# Mutations in a minibinder against a Thermoprotei HIT family hydrolase

The target is a HIT family hydrolase from Thermoprotei.

Target sequence: MDCVFCKIVRHEGPAYVIYEDEYVIAILDKYPISKGHTLVMPKRHYRVITEMPDDELYHVIRVTKIVASAVIKALNAPGVRIVQNNGAEAGQVIFHVHFHVIPMTGHILGRHHLTDEEGREVSSLLSRTIKEMLSNRQSFKTCP

Starting binder sequence: QEELQKIDLSKVKSPEDFKELRELLKELAKEQFPGEPGADNFLEILSEISDEDAEAIAKYYKKHGNFNVLFRNSSYAQ

The predicted pose of the binder on its target:
């Protein structure tokens, strides 16, 4: 049975994509803890962060920051938690490196199944916000 | 519960063996977290993991006798 995130990268599985470039994809978590809970990951399959080449890690971290900023701006999130787990003892269940970006509202209700309505609404909002933010950043300089 | 001793990972090799392993992991998780709000989501995640990841989760369970850290992560994204 193949990696669920690799299938999503190949567009062979369902996902609400909010950002995608040559190296990185960002999607809504299927079981969000809060509205806007996002996963940011490399397109290449690395099981844990210590297996990643630095240059690809830098791309993933850059997008993680962009997503966190978009969540704060678009959802008026008072805080954002960023979590990346390595190994089952650290709580990793899917062994494809992914960074959780979790809007923190003080009312964490536990995971719920993302509905199609919520998925379309939130992904449209976040992807638009990210596109607007990237247009402004491109006018200053590019990161390496 | 004696499911901890029943898992012999050296014998899990075929696609059918991994399917059975996932079902066993789901049964163990269902027994540990009956009625918990995040339990159904955790069971669904266990149904979706790759063969290699199912083996890693089974090794964790054999070592610790529970899914505590994994379940907490699926509920709190730890």
């Amino acid at each position: 049975m193949d990696c669920v995130f690799c299938k999503i990268v190949r567009h062979e599985g369902p996902a609400y994509v909010i950002y995608e470039d040559e190296y990185v994809i960002a999607i809504l978590d299927k079981y969000p803890i809060s509205k806007g809970h996002t996963l940011v990951m490399p397109k290449r399959h690395y099981r844990v962060i210590t297996e990643m080449p630095d240059d690809e890690l830098y791309h993933v971290i850059r997008v993680t920051k962009i997503v966190a900023s978009a969540v704060i701006k678009a959802l008026n999130a008072p805080g954002v938690r960023i979590v990346q787990n390595n190994g089952a003892e650290a709580g990793q269940v899917i062994f494809h490196v992914h960074f959780h970006v979790i809007p923190m509202t003080g009312h964490i209700l536990g995971r719920h199944h993302l509905t199609d309505e919520e998925g379309r609404e939130v992904s449209s909002l976040l992807s638009r916000t990210i596109k607007e933010m990237l247009s402004n950043r491109q006018s200053f300089k590019t990161c390496p | 519960q004696e499911e901890l001793q029943k898992i012999d990972l050296s014998k899990v090799k075929s696609p059918e063996d991994f399917k059975e392993l996932r079902e066993l992991l789901k049964e163990l998780a269902k027994e540990q977290f009956p009625g918990e709000p995040g339990a159904d989501n955790f069971l669904e995640i266990l149904s979706e993991i790759s063969d290699e990841d199912a083996e890693a989760i089974a090794k964790y369970y054999k070592k610790h006798g529970n899914f505590n850290v994994l379940f907490r992560n699926s509920s709190y994204a730890q």

All structures and binding changes described here are computational predictions, not experimental observations.

## Step 1. E52R

With E52R applied, binding to the target is presumably about maintained. In binder helix 4, E52 forms a salt bridge with target R47; arginine keeps the packing but brings like charges together. The tolerance suggests that this bridge contributes little. The starting design remains the parent, the best design so far.

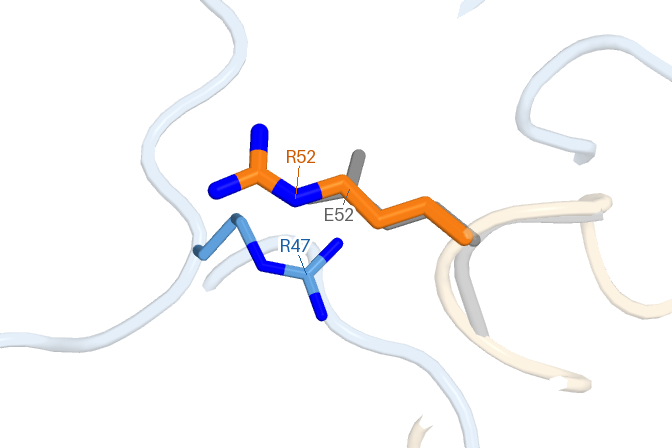
E52R beside target R47, with the old side chain gray, the new one orange and target residues blue. Each close-up shows one of several predicted models, with close polar atoms joined by dashes; only those that persist from model to model count as bonds in the text.

## Step 2. N41I

Following N41I, the binder is predicted to bind more strongly. In helix 3, N41 packs against target Y31 and hydrogen-bonds to the R111 backbone. Isoleucine gives up that bond but lies against target Y31, R111, H112 and H113, whose rings and aliphatic atoms plausibly suit a nonpolar partner. Binder E44 trades its salt bridge with target K30 for a hydrogen bond to H113, and binder E48 gains one to Y31. N41I is carried forward.

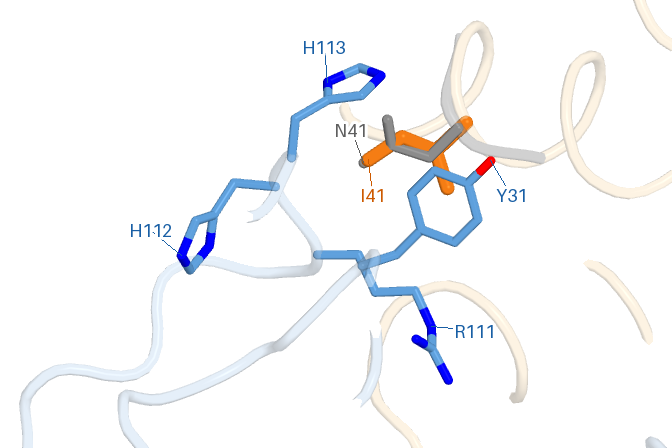
N41I with target Y31, R111, H112 and H113.

## Step 3. I41Y and A56F

I41Y and A56F together likely make a far looser binder than the parent. Binder Y41 still meets target Y31 and R111 but loses both histidines, and binder E44 also leaves H113. In helix 4, F56 contacts target F95 as alanine does. Either ring may be too bulky, but their effects cannot be separated. Both are discarded.

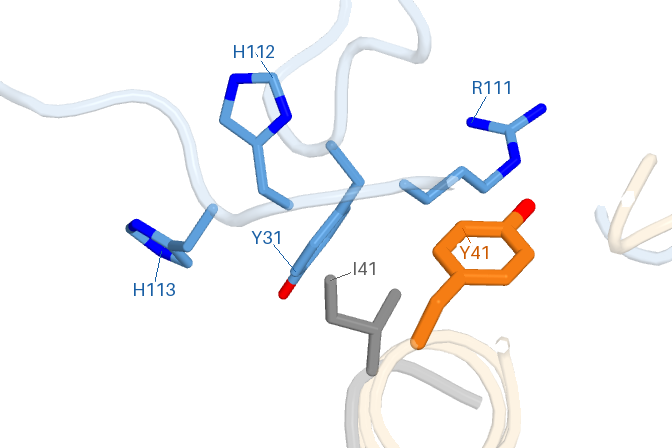
I41Y with target Y31, R111, H112 and H113.

## Step 4. P37K and A77M

Introducing P37K and A77M leaves the predicted affinity about unchanged. Binder loop residue P37 has no stable target contact, whereas lysine hydrogen-bonds to the target L109 backbone. Near the binder's C terminus, A77 grazes target I33 and R81, and methionine only brushes R81 and V83. These peripheral contacts seem to add little, and the parent stands.

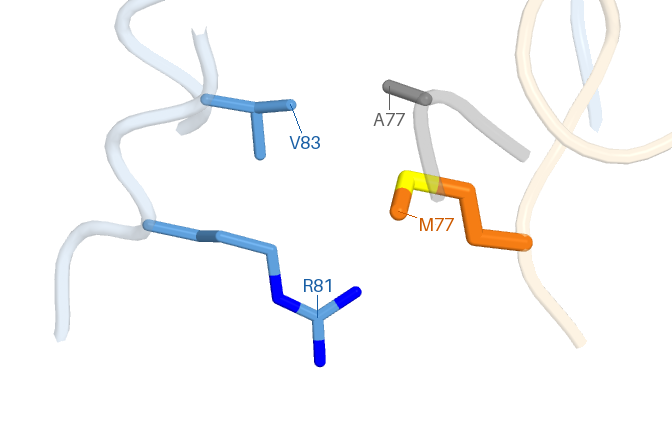
A77M near target R81 and V83, with the old binder overlaid on the new pose.

## Step 5. Y60D and S74D

With Y60D and S74D in place, the binder appears to fall far below the parent in predicted binding. In the parent, Y60 in helix 4 rests on target A88 and E89, and S74 in helix 5 makes a backbone hydrogen bond to target R111. The mutant cannot be placed reliably, so its contacts are unknown. Replacing a ring with a negative charge near E89 could be costly, but neither mutation is isolated or kept.

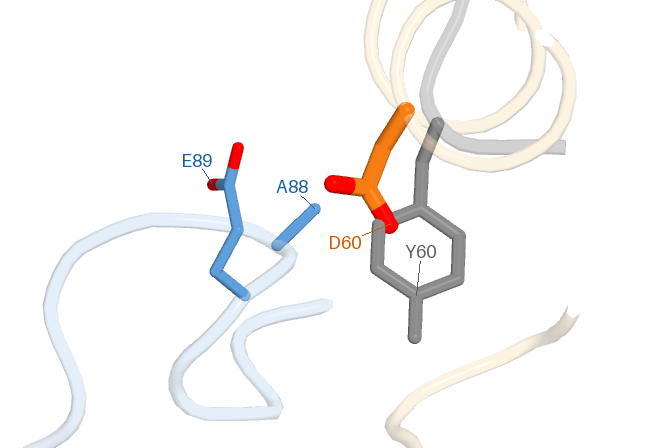
Y60D with target A88 and E89.

## Step 6. A56T

With A56T applied, binding is expected to stay roughly level. Threonine preserves alanine's packing against target F95, and its hydroxyl adds a hydrogen bond to target R47. The site accommodates this small polar side chain, but the extra bond brings no clear benefit here. The parent is unchanged.

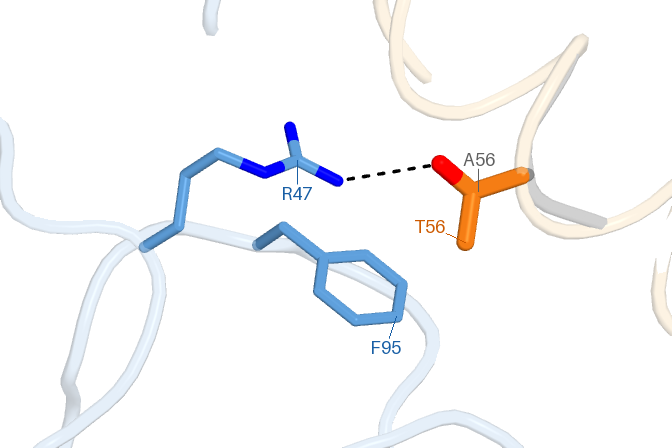
A56T with target R47 and F95.

## Step 7. L70I and N73Q

Following L70I and N73Q, the binder is predicted to bind more weakly. In helix 5, L70 spans target A88, G91 and V93, while isoleucine retains only A88. Binder N73 hydrogen-bonds to the target A90 backbone and packs against G91; the longer glutamine keeps only the packing. This target segment seems sensitive to side-chain shape, although either change could be responsible. Neither is retained.

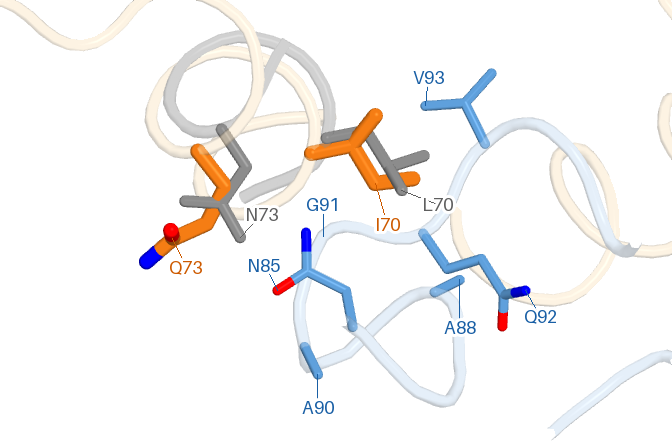
L70I and N73Q with target N85, A88, A90, G91, Q92 and V93.

## Step 8. A56T and A77M

Combining A56T and A77M likely yields a tighter binder than the parent. T56 again bonds to target R47 and packs against F95, while M77 now rests on target G110 in place of alanine's glancing contacts. Binder N73 shifts from target G91 to A90 and hydrogen-bonds to the E89 backbone, and binder V69 gains contact with E89. Since neither mutation helps in its earlier setting, the benefit may depend on the pair. Both enter the parent.

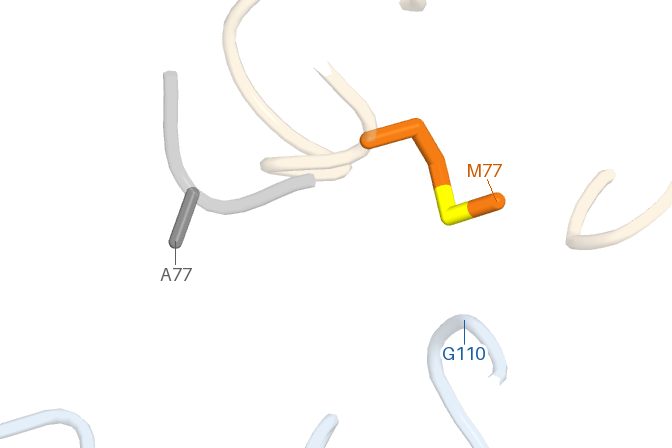
A77M near target G110, with the old binder overlaid on the new pose.

## Step 9. N73M

Introducing N73M lowers the predicted affinity. Binder N73 hydrogen-bonds to the target E89 backbone and packs against A90, whereas methionine lies on G91 without the bond. Binder S74 also loses its G91 contact. A short amide probably suits this stretch of target backbone better than a long nonpolar chain. N73 stays.

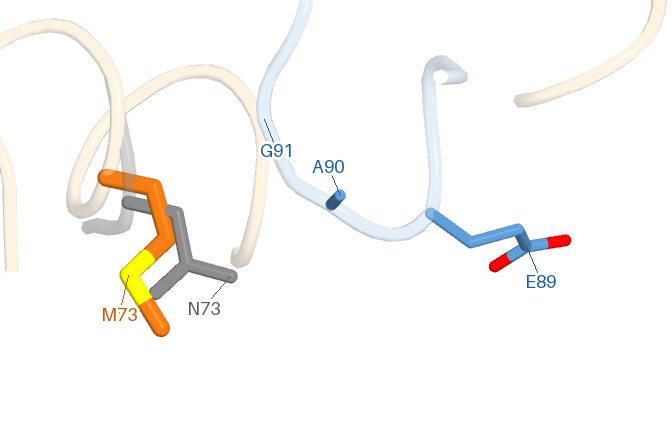
N73M with target E89, A90 and G91.

## Step 10. S75I

With S75I in place, the binder is predicted to outbind the parent. In helix 5, S75 only skims target I33 and R111, while I75 makes a backbone hydrogen bond to R111. Binder M77 gains packing on target I33 and a backbone bond to R81, and binder D51 gains a backbone pairing with target M1. Isoleucine may therefore act indirectly, by positioning the binder's tail. S75I is carried forward.

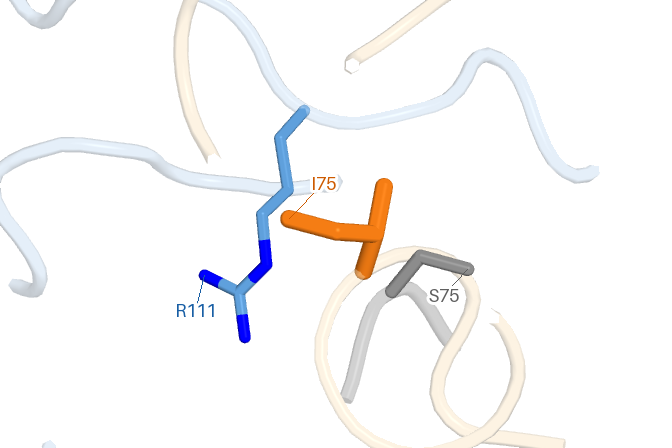
S75I beside target R111.

## Step 11. N73Y and M77R

With N73Y and M77R applied, binding is presumably reduced. Tyrosine loses asparagine's bond to target E89 and only grazes N85, A90 and G91. In the parent, M77 packs against target I33, V83, H100 and I102; arginine finds no lasting contact, and binder I75 loses its bond to R111. A charged group seems ill suited to that largely nonpolar patch, though the tyrosine may also contribute. Both are dropped.

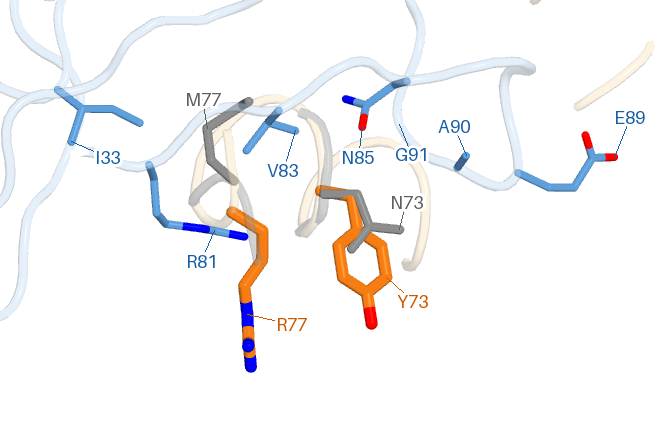
M77R and N73Y with target I33, R81, V83, N85, E89, A90 and G91.

## Step 12. D51E and Q78L

Following D51E and Q78L, modelled binding is weaker. In helix 4, D51 makes two hydrogen bonds to the target M1 backbone; glutamate loses both and approaches the like-charged target D2. Binder R22 also leaves M1, and I75 loses its bond to target R111. The binder's terminal residue hardly meets target R81 as either glutamine or leucine. The contacts point toward D51E without isolating it, and the parent stands.

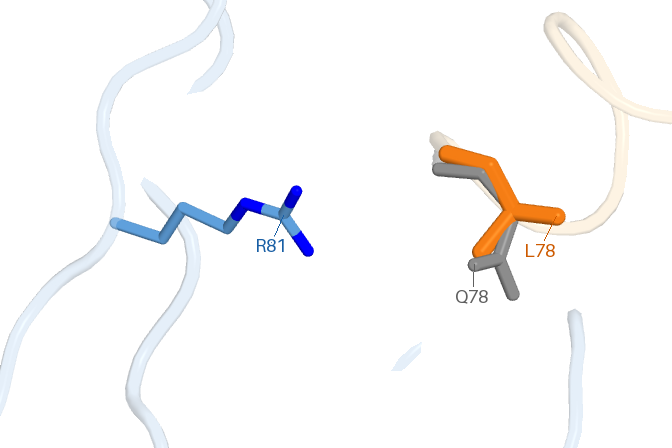
Q78L near target R81.

## Step 13. I57E

I57E likely makes the binder far looser than the parent. In helix 4, I57 lightly touches target A88, Q92, V93 and F95, and glutamate brushes only Q92 and V93. Binder I45, T56 and V69 lose contacts with target V93, R47 and E89, respectively, although binder N68 gains backbone bonds to target A88 and E89. The slight direct contacts hardly explain so large a loss; a charge in nonpolar surroundings may disturb the packing around it. I57 stays.

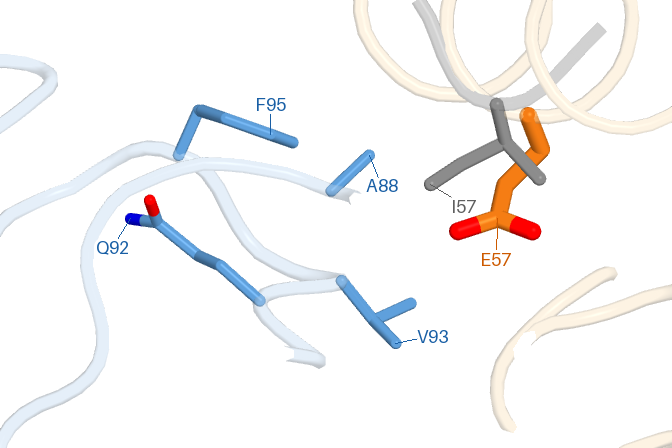
I57E with target A88, Q92, V93 and F95.

## Step 14. V69S

Introducing V69S keeps the computed affinity about the same. In helix 5, serine retains valine's contact with target E89 and adds a hydrogen bond to its backbone. That bond may merely offset the smaller nonpolar surface. The mutation is not adopted.

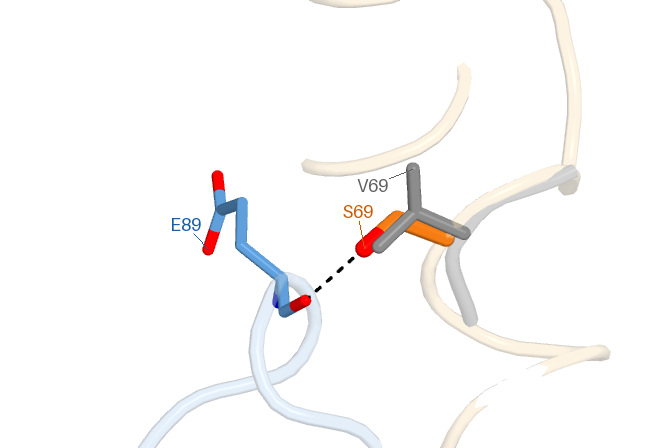
V69S beside target E89.

## Step 15. E52D

With E52D in place, the binder appears to match the parent in predicted binding. The shorter aspartate scarcely reaches target R47 and loses glutamate's salt bridge. As in step 1, the bridge seems dispensable, perhaps because binder D53 also pairs with R47. The parent keeps E52.

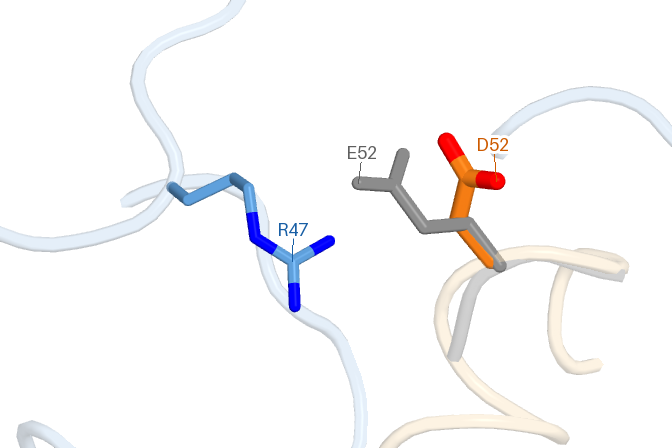
E52D near target R47.

## Step 16. N73M and Q78E

With N73M and Q78E applied, binding is expected to be reduced. Methionine keeps the packing on target A90 but lacks the bond to E89, and E78, like glutamine, only grazes target R81. Binder S50, D51 and V69 lose interactions with target D2, M1 and E89, respectively. The result agrees with N73M alone, with no sign of rescue by the acid. Neither is kept.

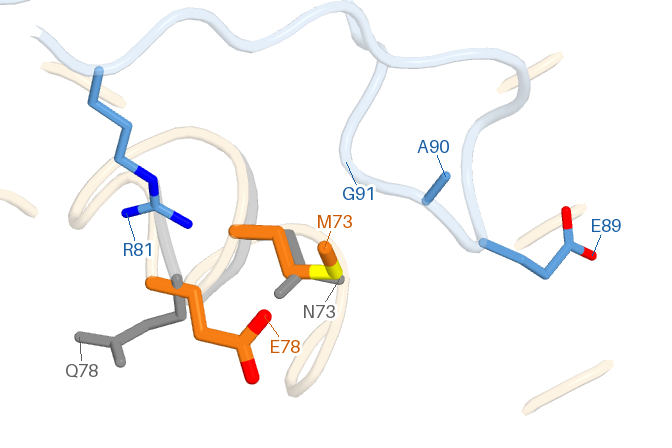
N73M and Q78E with target R81, E89, A90 and G91.

## Step 17. E52D and N73M

Following E52D and N73M, the binder is predicted to bind far more weakly. D52 loses the salt bridge to target R47, and M73 lies on target A90 and G91 without bonding to E89. Binder R22 and D51 also release target M1. The drop exceeds that seen for either mutation separately, suggesting that a contact dispensable alone can matter once another is lost. Both are discarded.

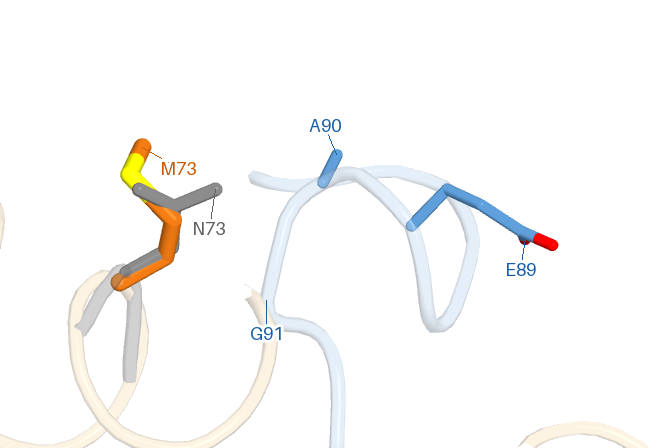
N73M with target E89, A90 and G91.

## Resulting design and target preferences

The best design, from step 10, carries N41I, A56T, S75I and A77M and is predicted to bind far better than the start, with a confidently modelled interface.

Final binder sequence: QEELQKIDLSKVKSPEDFKELRELLKELAKEQFPGEPGADIFLEILSEISDEDAETIAKYYKKHGNFNVLFRNSIYMQ

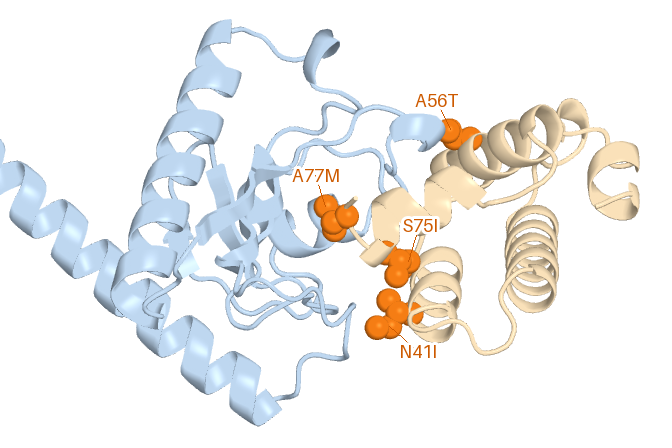
The final complex, with the target pale blue, the binder pale orange and side chains that differ from the start as orange spheres.

The predictions favor aliphatic side chains at several binder positions: I41 against target Y31 and R111–H113, I57 near target V93 and F95, and I75 near target R111. The best design also places L70 across target A88, G91 and V93, Y60 on A88 and E89, and M77 on I33, V83, H100 and I102, although these three are changed only alongside other mutations.

Among polar contacts, the predictions favor short side chains that meet the target backbone: binder N73 at E89 and, less certainly, binder D51 at M1. A small residue suits binder position 56, beside target R47 and F95, with threonine helping in combination with M77. Binder positions 52 and 69 tolerate the single changes tried.

The predictions disfavor an acid at binder position 57 and longer or bulkier residues at 73, especially methionine combined with D52. Aromatic rings at 41 and 56, aspartates at 60 and 74, and arginine at 77 also warrant caution, though the evidence against them comes only from double mutants.